Nanobody variants against a Cytophagales antibiotic biosynthesis monooxygenase

The target was an antibiotic biosynthesis monooxygenase from Cytophagales: MSLLLIANITAKPGCGPDLKPALLELVEAVRTEPACLLYELYESTESPDRFIMHERWPDQAGLDAHNQMPHMAAFQQKAGSLLDDVTLTKVEQ

The starting nanobody, numbered sequentially rather than by an antibody scheme, was: QLQLVESGGGLVQAGGSMRLSCAASRNGGLDSMGWHRQAPGKQRELVAKILFDFIIYADSVKGRFTISRDNTKNTVYLQMNSLKVEDTAVYYCAAYSGRIQREYWGQGTQVTVSS

Predicted starting complex, target first:
């Protein structure tokens, strides 16, 4: 039974172009995690400030390990000030 | 049923400080906890939110307010410094479980900042 996550990521107005490279760097790091089944960035064709991270994890333990990885904290330090909001949908499959 | 229990709030002079607390009644696997506020005649707005290790602040409070979370107590705190009259509002604790796609809200606590 896997976990599907959709993270809706909104940059502060005009900050999307600065946020995107940080998100792409994060994608590369997250894909090295043993538990990561899918980690893929999408950007809105209607706004340069809106993104979706589409994720899949094998279970809650894998997701918990992901959220404790140093690259997650590094992302927050580097780019957290560019974020306007992040919301999450999580579905068990 | 998971409930959010808020404490803190009240009357404070401008320039003062206040700390709000919000405890979840059980460990519900909450992905997010945070604070919103609603001033009279205004829409409810995000003040601060913790989602995993991500922390988000409204621009109007950045540098003055600090959100923190004690996962062992399922509790979120809002430290409010350098309070201004415009910070006067009802402050609501909010939490979210992505697993069951459910939002939880506290009853709200009044914060009044007097000049």

All structures and outcomes here came from computational prediction, with no assay behind them.

With F54->L applied to the binder's CDR2, predicted binding went up, and the variant became the current lead. The start had no reliable placement, whereas L54 lay against target Q76, L83 and V86. Leucine plausibly suited this largely nonpolar patch, though there were no phenylalanine contacts to compare.

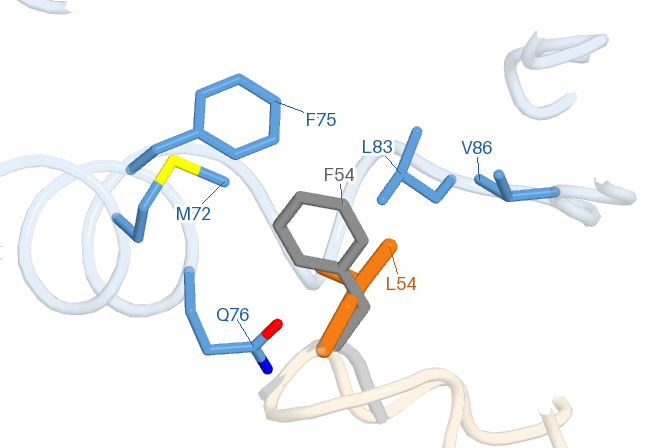
F54->L, with the old side chain gray, the new one orange, and target residues including Q76, L83 and V86 blue. These views use one predicted model apiece and draw its polar contacts as dashes; a bond that most other predictions lack is treated as absent in the text.

The next round brought K49->F in CDR2, and predicted affinity worsened sharply. Lysine had made a salt bridge with target D85 and a hydrogen bond to the V86 backbone. A phenyl ring could supply neither, and the variant found no convincing pose.

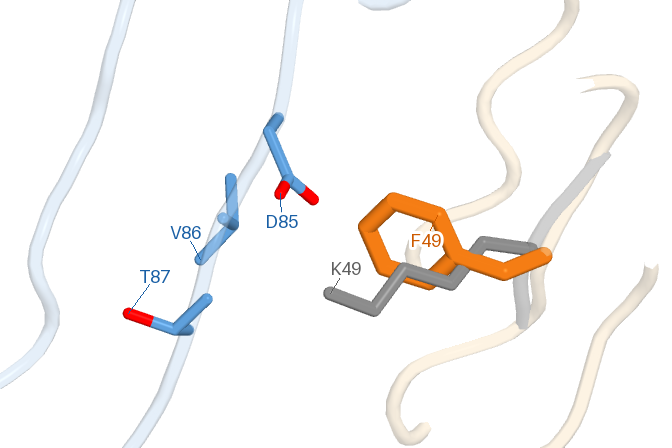
K49->F, laid onto the earlier pose beside target D85, V86 and T87.

With F52->H in CDR2, binding was expected to increase, and the replacement was kept. Phenylalanine had touched target N67 and L88; histidine retained only N67, while binder L54 gained target F75. A polar ring may have been a better neighbor for the asparagine amide.

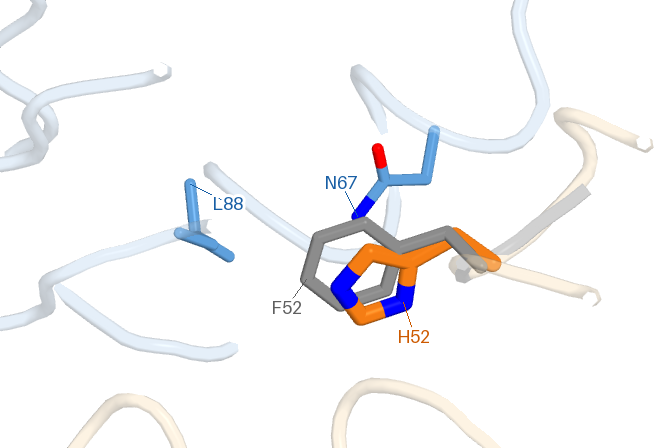
F52->H near target N67 and L88.

Relative to the current lead, H52->V/Q101->G made the modelled interaction weaker, and the pair was dropped. Valine still met target N67, but glycine in CDR3 gave up the glutamine's packing on target T89. That loss was a possible cause, although this round did not separate the replacements.

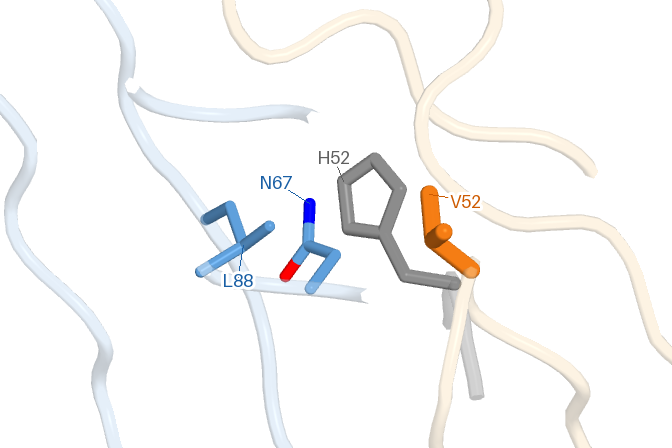
H52->V near target N67 and L88.

When I56->H was applied in CDR2, predicted binding fell steeply. Isoleucine had rested on target L83, D85 and V86, where a loop runs into a strand, and with histidine the binder could not be placed reliably. The site apparently preferred an aliphatic side chain to a polar ring.

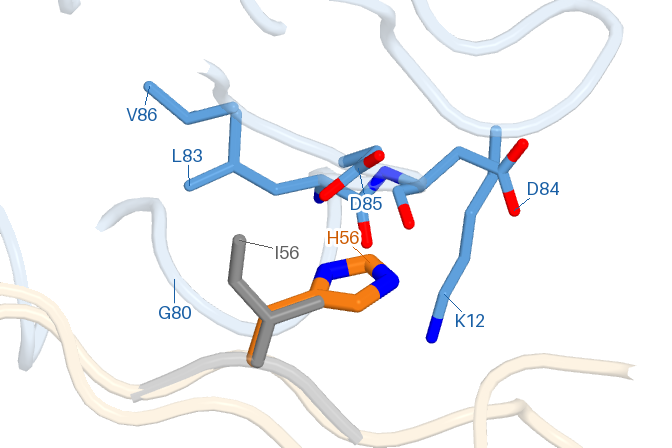
I56->H, superimposed on the earlier pose by target L83, D85 and V86.

Next came K49->G, and computed affinity was far worse. Removing the side chain took away the binder's link to target D85 and the V86 backbone, leaving no dependable pose. Since glycine and phenylalanine both fared badly, the missing lysine seemed a better explanation than crowding.

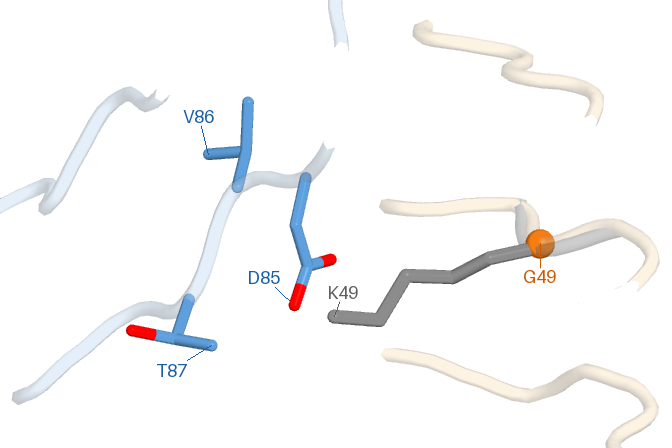
K49->G, laid onto the earlier pose with target D85, V86 and T87.

For L54->K, binding was expected to decrease greatly. Leucine had sat against target F75, L83 and V86, and the lysine variant had no clear docking position. Burying a charge among those nonpolar side chains was probably too costly.

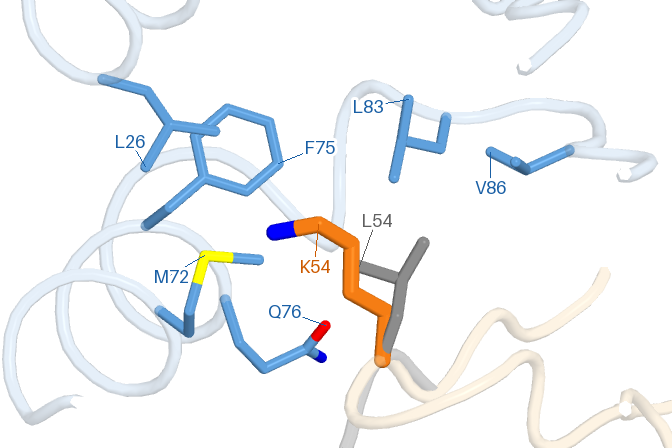
L54->K, overlaid on the earlier pose among target F75, L83 and V86.

Y57->R in CDR2 made the predicted interaction much weaker. Tyrosine had only grazed target K12 and L83, yet with arginine the pose became uncertain. Such light contacts did not explain so large an effect.

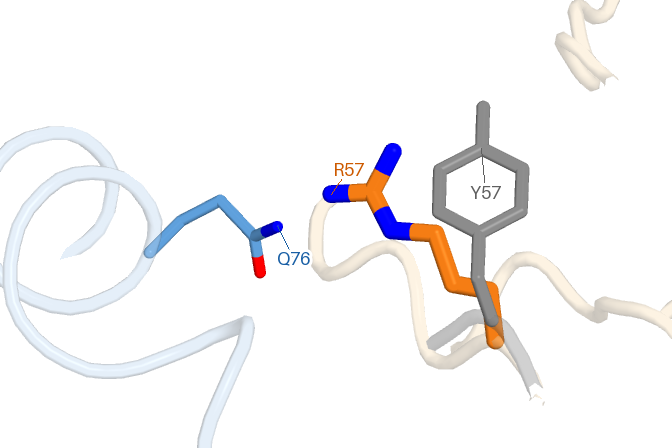
Y57->R, placed on the earlier pose near target Q76.

With K49->R, predicted binding went down, less severely than with phenylalanine or glycine. Arginine preserved the charge but gave no trustworthy pose. Reaching both target D85 and the V86 backbone may have depended on lysine's compact ammonium group, and the binder kept K49.

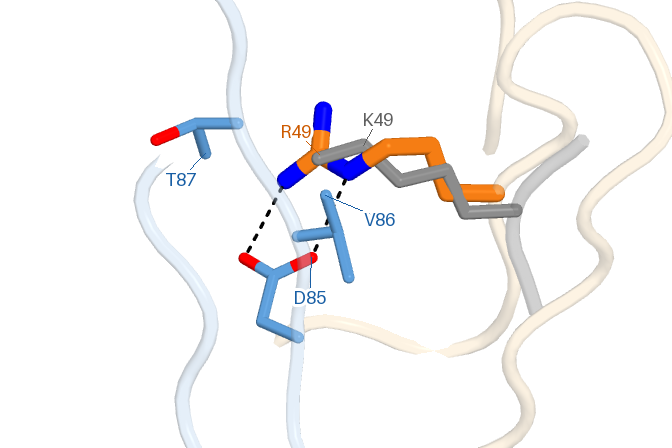
K49->R beside target D85, V86 and T87.

The following round tried L54->Y, and predicted affinity was roughly maintained. Tyrosine held target F75 and V86 but lost L83. Elsewhere, binder L51, H52 and D53 gained target T87, L63 and M72, respectively, while binder I56, D59 and Q101 lost packing on V86, K12 and T89. These shifts may have cancelled out, and leucine stayed.

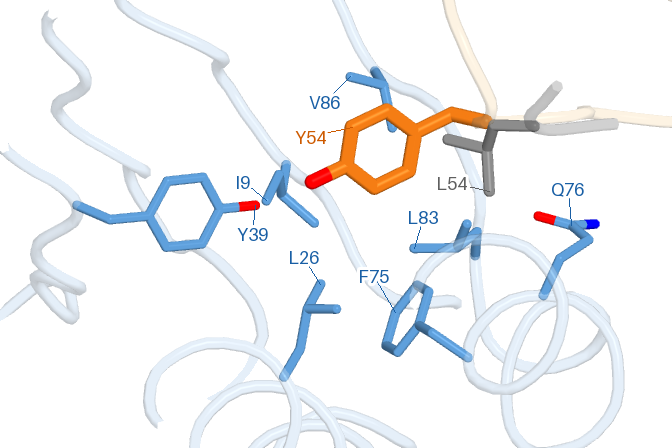
L54->Y among target F75, L83 and V86.

With D53->V in CDR2, binding was expected to increase greatly, and this became the current lead. Aspartate had merely brushed target N67, Q68 and Q76, whereas valine packed against M72 and A73, although binder L54 lost target L83. The likely benefit was exchanging a carboxylate with no charged partner for a small hydrophobic group against the target helix.

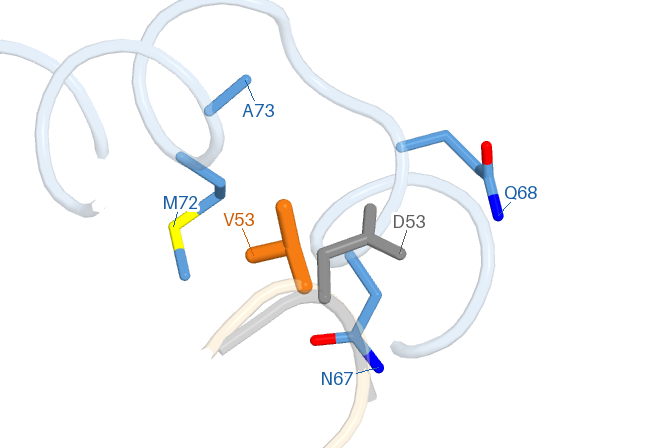
D53->V with target N67, Q68, M72 and A73.

L51->V/G98->A made the modelled interaction stronger, and both were carried forward. In CDR2, valine kept target L88 and let go of V86. In CDR3, glycine had formed a backbone hydrogen bond with target K90, while alanine lay along L88, T89 and K90. Binder H52 added a hydrogen bond to target N67 and contact with L88, and binder L54 regained L83; packing on target A73 and T89 by binder V53 and Q101 was lost. Neither replacement could be credited alone here.

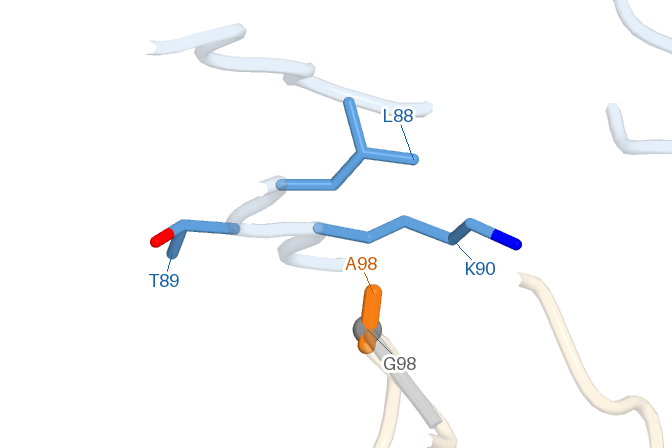
G98->A along target L88, T89 and K90.

When D31->Y was applied in CDR1, predicted binding dropped a long way. Aspartate's salt bridge with target K90 gave way to a hydrogen bond and packing. Binder Y96 also lost its hydrogen bond to the target L88 backbone, and binder L54 lost L83, so the bulky ring may have disturbed more than the charge pair.

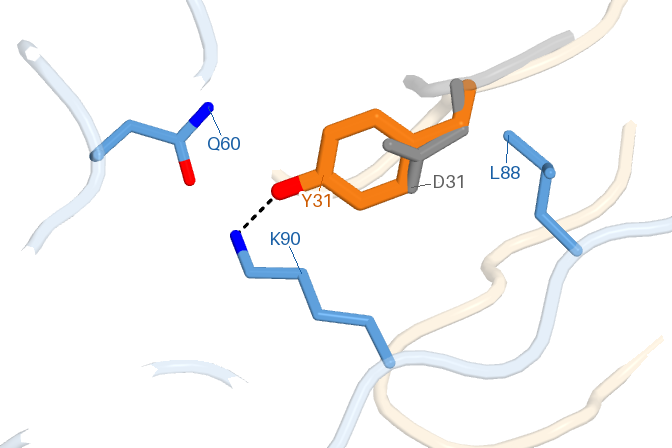
D31->Y near target Q60, L88 and K90.

The reversal A98->G followed, and predicted affinity worsened. Glycine recovered the backbone hydrogen bond with target K90, and binder Q101 again touched T89, but alanine's packing along the strand disappeared, as did binder L54's contact with target L83. This isolated a benefit from alanine, probably through its methyl group, and it was retained.

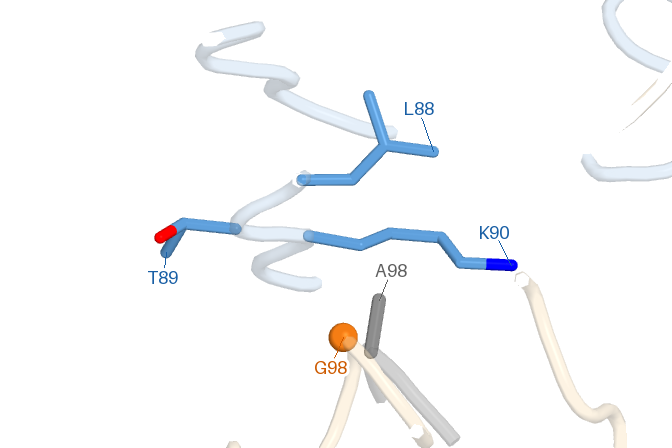
A98->G along target L88, T89 and K90.

For A98->W, binding was expected to fall far below the current lead. Tryptophan touched only target K90, giving up L88 and T89, while binder H52 and L54 lost target L88 and L83, respectively. The indole was presumably too large to lie close against the strand.

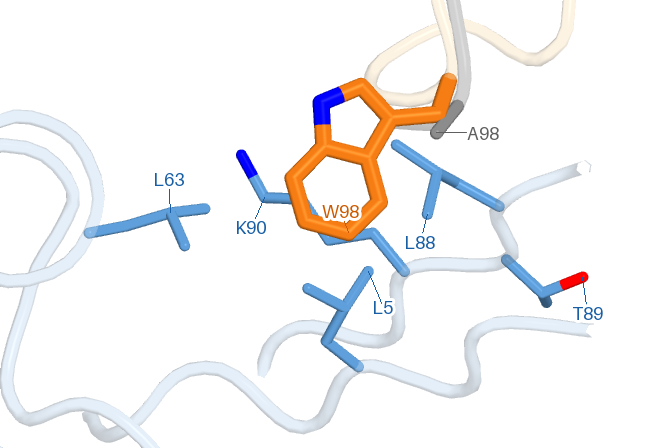
A98->W with target L63, L88, T89 and K90.

Y96->R in CDR3 made the predicted interaction stronger and was adopted. Arginine preserved tyrosine's hydrogen bond to the target L88 backbone, adding another to T89 and packing on T87. Binder V53 and Q101 regained target A73 and T89. A long, flexible hydrogen-bond donor seemed to suit this strand, even though binder D31 lost its salt bridge with target K90, and binder H52 its N67 hydrogen bond and L88 contact.

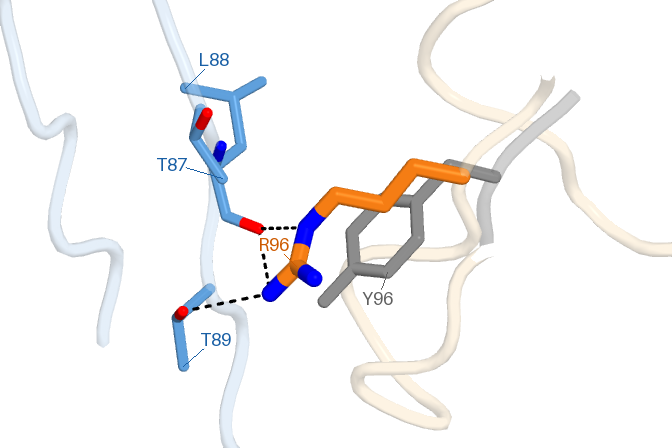
Y96->R against target T87, L88 and T89.

With G29->D/H52->V, predicted binding went up, and both entered the current lead. In CDR1, glycine had made no consistent contact, and aspartate just reached target K90, perhaps adding mild electrostatic attraction. Valine, like histidine, leaned on target N67, while binder V53 gained N67 and lost A73. H52->V had now appeared in both a losing and a winning pair, so its own effect remained unresolved.

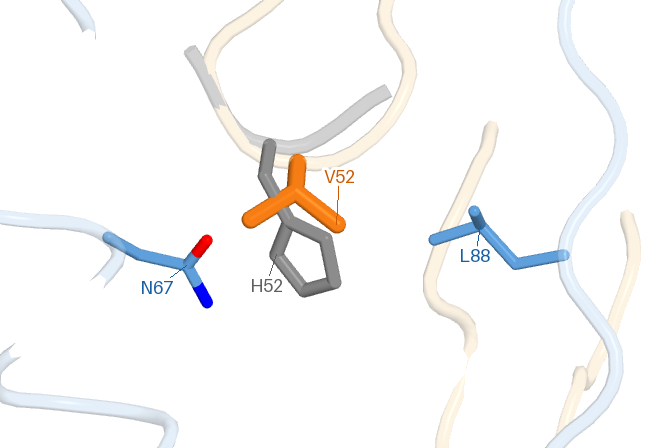
H52->V beside target N67 and L88.

Then came A98->Y, and computed affinity worsened greatly, so alanine stayed. Alanine had packed on target L88 and T89 with a backbone hydrogen bond to K90; tyrosine instead met T87 and L88. Binder R96 lost its packing and hydrogen bonds along the strand, again suggesting that a large ring pushed CDR3 out of place.

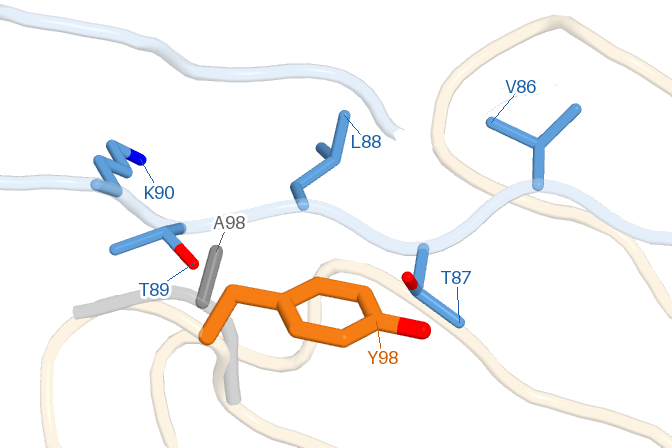
A98->Y along target T87, L88, T89 and K90.

The best design overall carried G29->D/L51->V/F52->V/D53->V/F54->L/Y96->R/G98->A, had a confidently modelled interface, and was predicted to bind far better than the start: QLQLVESGGGLVQAGGSMRLSCAASRNGDLDSMGWHRQAPGKQRELVAKIVVVLIIYADSVKGRFTISRDNTKNTVYLQMNSLKVEDTAVYYCAARSARIQREYWGQGTQVTVSS

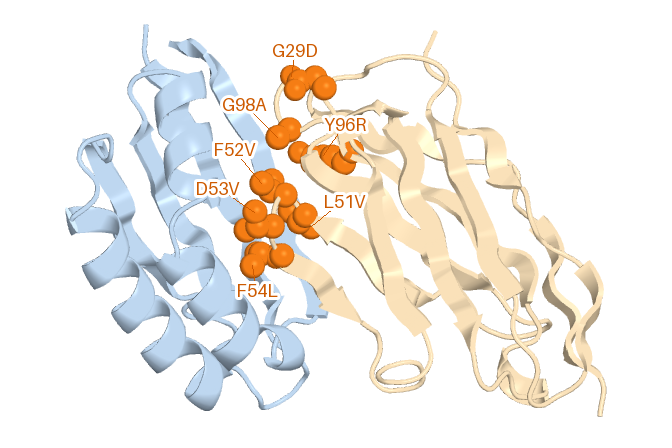
The whole final complex, with the target pale blue, the binder pale orange, and side chains that differ from the start as orange spheres.

The predictions favored a binder whose CDR2 laid nonpolar side chains between the target's helices and its strand: V53 on target N67 and M72, L54 on F75 and V86, and I56 along L83 to V86, with V51 and V52 alongside. Binder position 54 also tolerated tyrosine. Lysine was preferred at binder 49, pairing with target D85 and the V86 backbone, while binder Y57 and D59 held target K12 through a backbone hydrogen bond and a salt bridge. In CDR3, the predictions favored arginine at 96 to hydrogen-bond with the strand and a small alanine at 98 to fit against target L88 to K90, with binder Q101 and D31 resting on T89 and L88. On the binder, they argued against replacing K49, and against aspartate at 53, lysine at 54, histidine at 56, arginine at 57, tyrosine at 31 and large aromatic rings at 98.